Variants of a nanobody designed against an anti-sigma factor antagonist

The starting design was a nanobody (VHH) modelled against a largely helical surface of an anti-sigma factor antagonist from Acidobacteriota, with all three CDR loops in contact.

Target: MDLKKYSEQGVTVLELAGNVKLGESAKQLAAEIERVFQETSGGLLLDVARIDYVDSTGIGELVGYLQKFTQAGRRMALLRPHQRLEALLKLTQLDRIFPIFWEREKALAFLSGEQGG

Starting design: QVQLQESGGGLVQPGGSLRLSCAASGGTFDTAMMSWVRQAPGEGREWVSSIFPHNGVPFYADSVKGRFTIARDNVKNTLYLLMDSLKSDDTAVYYCAKISLYPDGTPHEHWGQGTQVTVSS

Predicted complex (target, then binder):
């Protein structure tokens, strides 16, 4: 899994490419999200447009961190999941709890908005 | 071959409680995303709750939040739904669902046969 990190409008953006599955890639993703949580105070945007595959371990890490960010009053969102990932999110009903965006500007506005309870 | 068998349904008065169980066999339980889905007579299926395999994170439909609790036991390969403060609207057949991925990442689901919950005075 390849990863690029930068900041925009006070939001950390992680651009991901490849696969997230049990083993190295899921550990890499979790470690990087943890660093963002510890080292920043803003929202997190996961750009998954170039992710081909996510297994149940990868999804579990994403949901666990969504709860951790939410408990800290911080927002987390997905940007442009392709059809296979979107189908998985819908089947698991994660599309009801995980913020998903298709336009970058809308995602950044959501993530840089007021962090009210 | 994956098999899911629900149990614990029955007739209960409003305000009562039930515990549903779903015994899973014939596949890997500890890596599966598990859900409860219900269907009232003449209606479509309504998602109730899900729980993830790795970290055990639960989530709920708004209609049951605060009243229902989902849990999983990876040793017994069993999914639970603890239902408190039952209302007549909770009357439905409750299905256990297991969501797995094919090796190519395509999701597929397995369903149990359902257990009837009837909330009636």

Residues are numbered sequentially along each chain, not by an antibody scheme. In CDR2, F52, V57 and F59 covered a hydrophobic patch formed by target I59, V63, L94 and I97, while N55 hydrogen-bonded to the backbone of target G60. CDR3 lay across target L88, L91 and T92 and reached target Y53, D55 and R84. In CDR1, T31 met target S56 and M33 met target T92, and framework W47 rested against target Q93. Nothing was measured: all structures and outcomes here were computed by a predictive model.

(1) V57→Y was predicted to diminish binding relative to the starting design and was not kept. The CDR2 valine had rested against target V63, whereas the mutant could not be placed reliably on the target. Tyrosine may have been too bulky to sit against this helix.

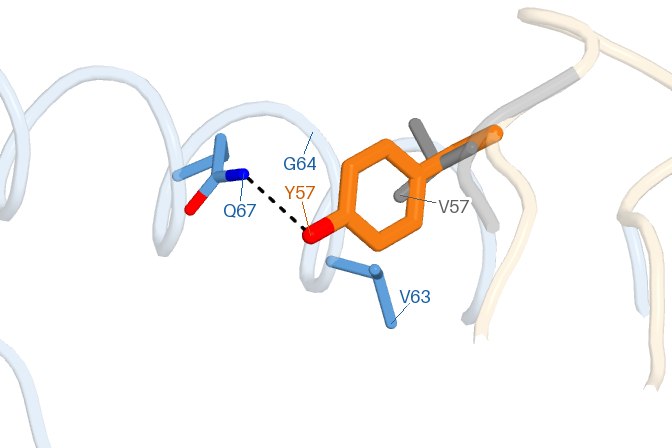
V57→Y near target V63, G64 and Q67, with the old side chain in gray, the new one in orange and target residues in blue. The close-ups each come from a single predicted structure, whose polar contacts are dashed; the text follows the consensus of the predictions, so the two can differ.

(2) With F59→S, predicted affinity decreased, and the starting design remained the running best. The CDR2 ring had lain against target L94 and I97, and without it no dependable complex emerged. A small, polar serine probably could not cover these aliphatic side chains.

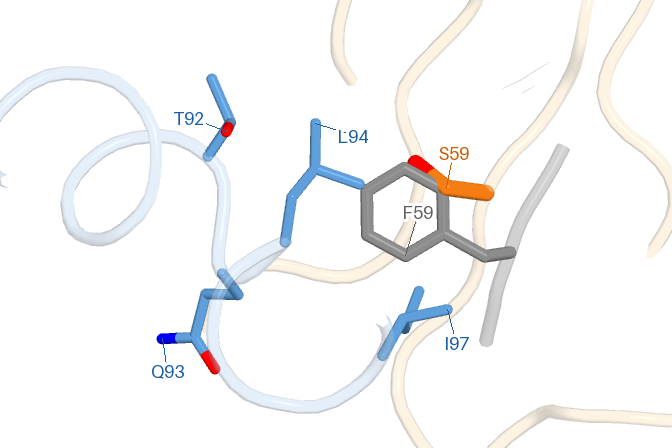
F59→S beside target T92, Q93, L94 and I97.

(3) The CDR3 mutant carrying L101→Y and D104→L was inferior by the score and was set aside. L101 had contacted target Y53, D55 and L88, and D104 had shared a backbone hydrogen bond with target R84. The mutant's binding mode was uncertain. Crowding by tyrosine and loss of a negative charge near the arginine were both plausible causes, but the edits were not separated.

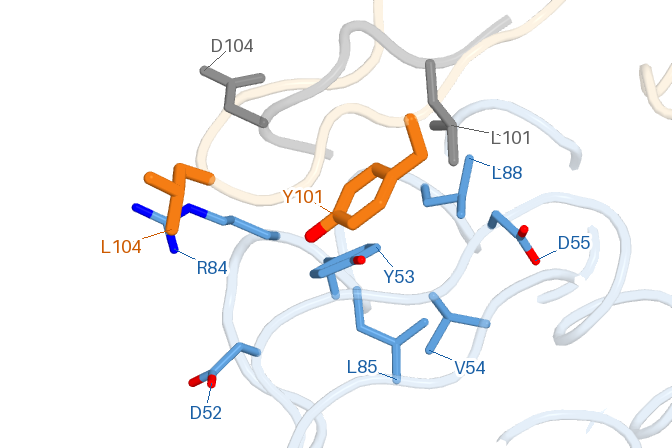
L101→Y and D104→L among target residues including Y53, D55, R84 and L88.

(4) P58→T and Y102→D together were predicted to be beneficial, and both were carried forward. In CDR2, P58 had only grazed target Q67, whereas T58 formed a backbone hydrogen bond with it. Replacing proline frees a backbone NH and relaxes the local geometry, which may have helped. Binder M33, F52 and F59 gained contacts with target I59, I97 and L66, respectively, although F59 lost target L94 and L101 lost target Y53. CDR3 position 102 made no persistent contact before or after, but an indirect contribution could not be excluded.

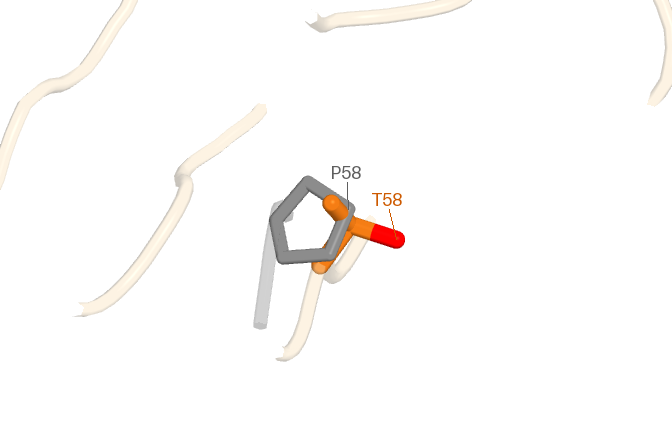
P58→T, with no target residue close enough to be drawn.

(5) Combining F52→M with L101→R decreased predicted affinity sharply, so mutant 4 remained the running best. F52 had sat among target I59, V63, L94 and I97, and L101 against target D55 and L88. No reliable arrangement was found for the mutant. Flexible methionine may have filled the hydrophobic patch less well than a ring, and arginine may have been too long for its site despite the nearby aspartate.

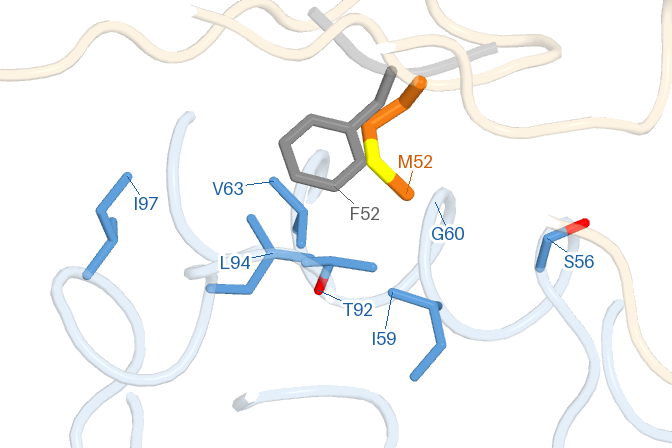
F52→M amid target residues including I59, V63, L94 and I97.

(6) S50→R paired with F52→M, both in CDR2, was predicted to be strongly deleterious and was dropped. S50 had lain at the edge of contact with target T92 and Q93, where a long, charged side chain might not fit. The mutant had no well-defined position on the target. Its shared edit with mutant 5 cast suspicion on the loss of the F52 ring, although that change was never made alone.

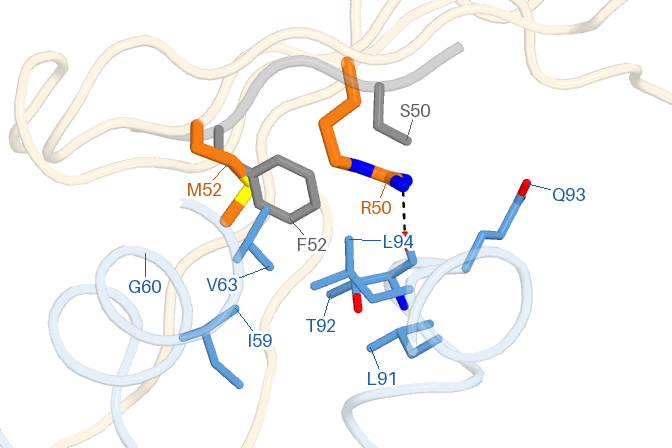
S50→R and F52→M with target residues including I59, V63, T92, Q93 and L94.

(7) P107→Y gave a mutant that was inferior by the score, and proline was retained. The CDR3 proline had contacted target L91, while tyrosine leaned on target L88 instead. Elsewhere, binder M33, W47 and F52 lost contact with target I59, R96 and I97, respectively. These scattered losses suggested that the larger ring had shifted the way the whole nanobody sat.

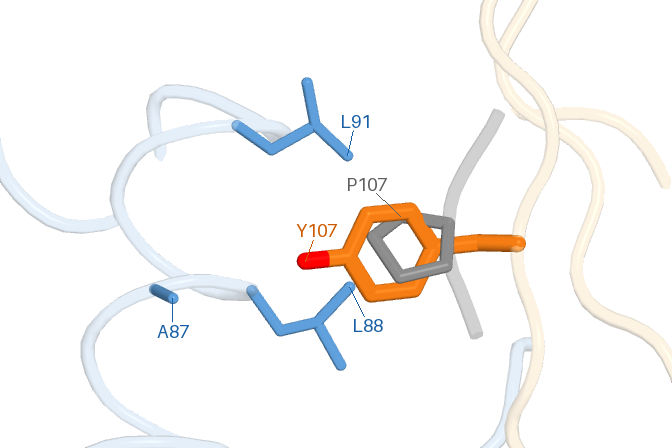
P107→Y next to target A87, L88 and L91.

(8) The CDR3 edits L101→I and P103→R were predicted to boost binding, and this mutant became the running best. I101 kept the leucine's contacts with target D55 and L88, added target T92, and formed backbone hydrogen bonds with target S56, including a pairing of main chain with main chain. P103 had only brushed target Y53, whereas R103 made a backbone hydrogen bond to it and reached target L22. Binder I99 lost contact with target T92. The gain probably reflected a closer fit of the CDR3 backbone, although neither edit could be credited alone.

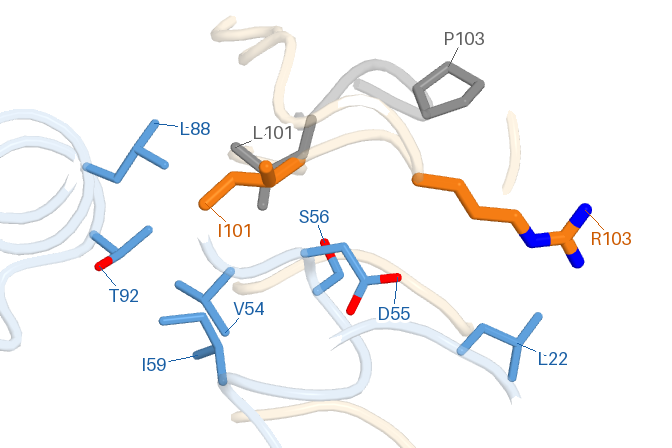
L101→I and P103→R with target residues including L22, D55, S56, L88 and T92.

(9) I101→V was predicted to be roughly neutral, and isoleucine stayed. The shorter valine no longer reached target T92 but preserved the contacts with target D55 and L88 and the hydrogen bonding to target S56. Either β-branched side chain appeared to support this loop conformation, with the extra reach adding little.

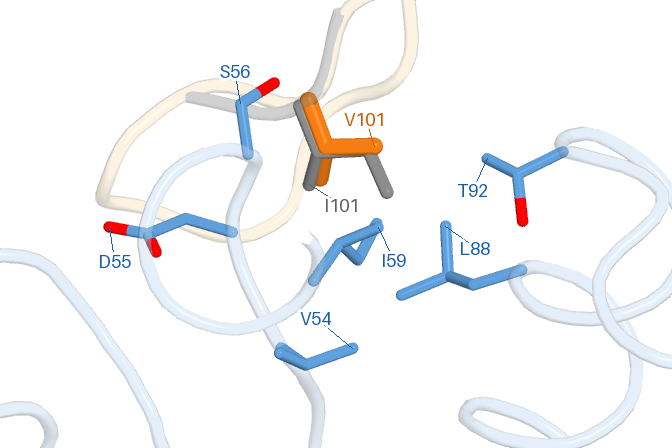
I101→V surrounded by target residues including D55, S56, L88 and T92.

(10) With M33→Q in CDR1, predicted affinity increased, and the edit joined the running best. Methionine had simply rested on target T92. Glutamine kept that contact and hydrogen-bonded both to the T92 backbone and to target Q93. Binder S35 and S50 also gained hydrogen bonds to target Q93, while N55 lost its bond to target G60. An amide, similar to methionine in length but able to donate and accept hydrogen bonds, seemed better matched to this polar spot.

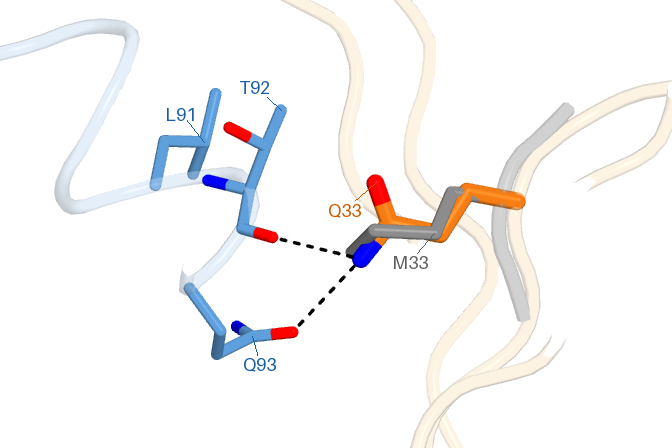
M33→Q beside target L91, T92 and Q93.

(11) The mutant with Q33→Y and V57→A was far inferior by the score, and neither edit was kept. Q33 had bonded to target T92 and Q93, and V57 had by now settled against target Q67. The new complex was too uncertain for contacts to be assigned. Tyrosine may have disrupted the polar network, and alanine may have been too short to reach the helix.

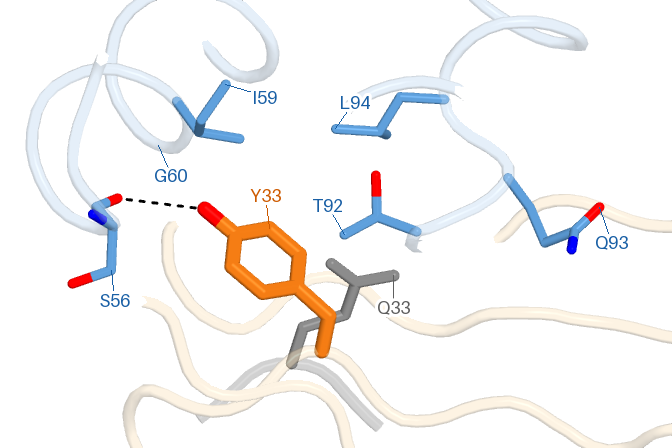
Q33→Y with target residues including S56, I59, T92 and Q93.

(12) N55→Y left predicted affinity about the same, so mutant 10 remained the running best. The CDR2 asparagine had been in only marginal contact with target G60 and G64, and tyrosine found no lasting partner. Binder F59 lost target L66 and I101 lost target T92, at no evident cost. Position 55 appeared to be peripheral in this design.

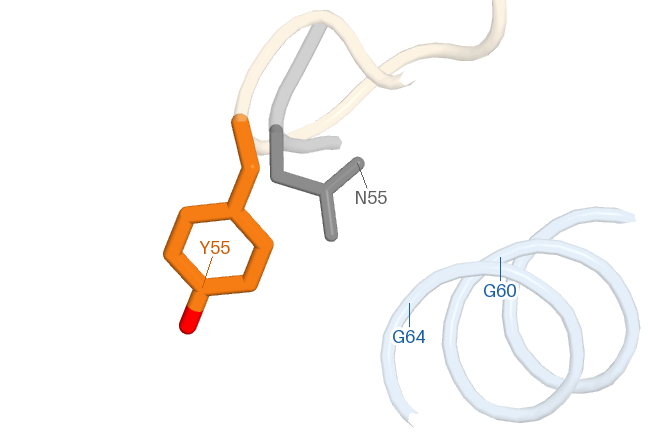
N55→Y near target G60 and G64.

(13) For S35→N in CDR1, the predicted effect was essentially neutral, and serine was retained. Asparagine did not reproduce the serine's hydrogen bond to target Q93, and binder Q33 and S50 lost theirs as well. The network around target Q93 therefore seemed dispensable, and the advantage of Q33 may have come more from its surviving bond to the backbone of target T92.

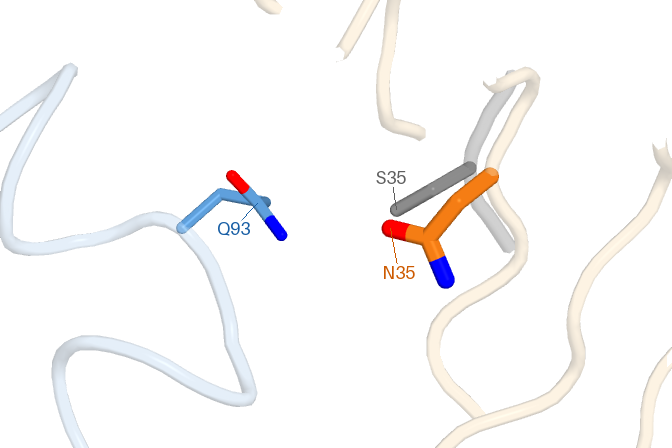
S35→N shown with target Q93.

(14) N55→F together with G105→V was predicted to diminish binding greatly and was not carried forward. F55 lay against target G60 and E61, and binder I99 regained target T92. In CDR3, G105 had skimmed target Y53, R84 and L88, whereas valine skimmed only R84. The backbone hydrogen bonds from I101 to target S56 and from R103 to target Y53 disappeared. Because an aromatic residue at 55 had been tolerated in mutant 12, the likelier cause was a loop distorted by the loss of glycine, although that edit was not isolated.

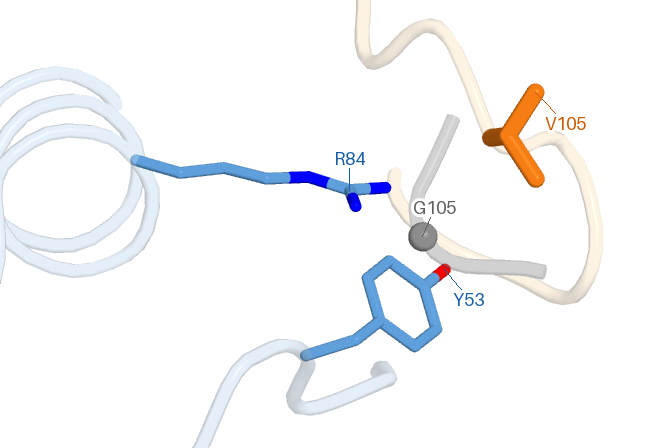
G105→V alongside target Y53 and R84.

(15) With F52→K and P107→Q, predicted affinity decreased steeply, leaving the running best unchanged. F52 had occupied the patch of target I59, V63, L94 and I97, and P107 had lain on target L88 and L91. The mutant adopted no trustworthy orientation. Both edits put polar groups where nonpolar surfaces had met, and burying a lysine charge would be expected to be especially costly.

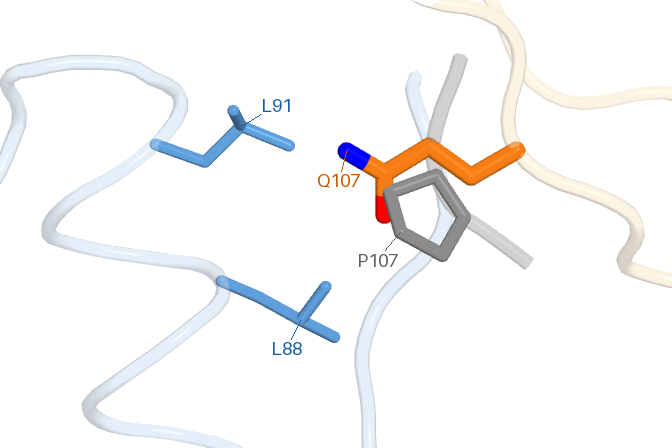
P107→Q near target L88 and L91, with the mutant laid onto the earlier design's pose.

(16) E109→M was about level with the running best by the score and was not adopted. Glutamate and methionine at this CDR3 position both rested against target L91. The contact probably relied on the aliphatic stretch that they share rather than on charge.

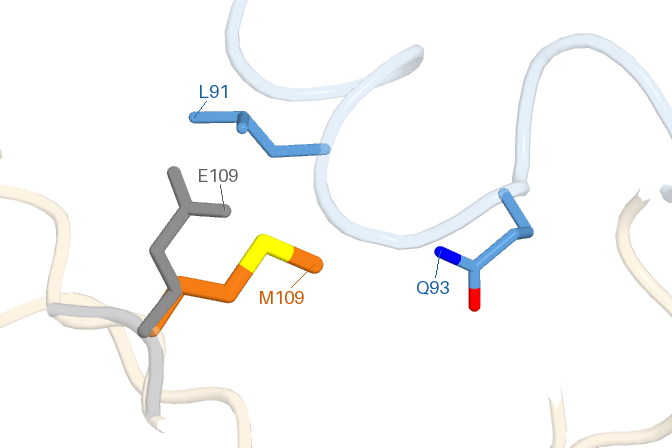
E109→M next to target L91 and Q93.

The best design overall was mutant 10, which carried M33→Q, P58→T, L101→I, Y102→D and P103→R. It was far superior to the starting design by the score, and its interface was predicted with confidence.

Final design: QVQLQESGGGLVQPGGSLRLSCAASGGTFDTAQMSWVRQAPGEGREWVSSIFPHNGVTFYADSVKGRFTIARDNVKNTLYLLMDSLKSDDTAVYYCAKISIDRDGTPHEHWGQGTQVTVSS

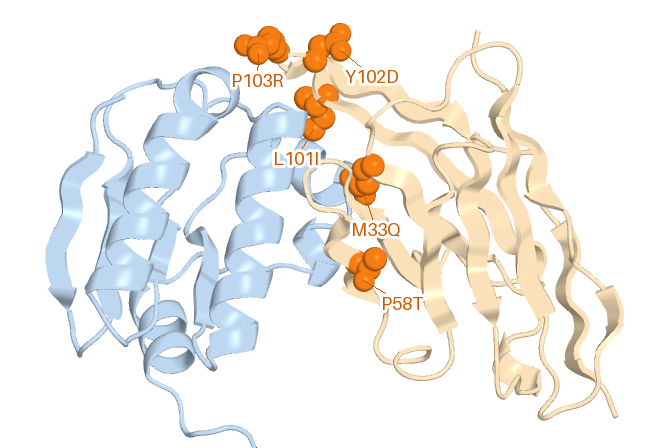
The whole final complex, with the target in pale blue, the binder in pale orange and the side chains that differ from the start as orange spheres.

Taken together, the predictions favored a binder that covered the hydrophobic patch of target I59, V63, L66, L94 and I97 with aromatic rings at positions 52 and 59, flanked by W47 and a compact valine at 57. At position 33 they preferred glutamine, able to hydrogen-bond to the backbone of target T92, over methionine. In CDR3 they favored isoleucine or valine at 101, proline at 107 against target L88 and L91, and a loop shape that allowed backbone hydrogen bonds with target Y53, S56 and R84. Binder T58, D102 and R103 were favored too, but only as members of paired edits. Positions 35, 55 and 109 tolerated the single edits tried.

The predictions argued against tyrosine at 57 or 107 and a small polar residue at 59. On the less certain evidence of paired edits, they also disfavored replacing F52, D104 or G105, shortening V57, and placing tyrosine at 33, arginine at 50, or either of those large side chains at 101.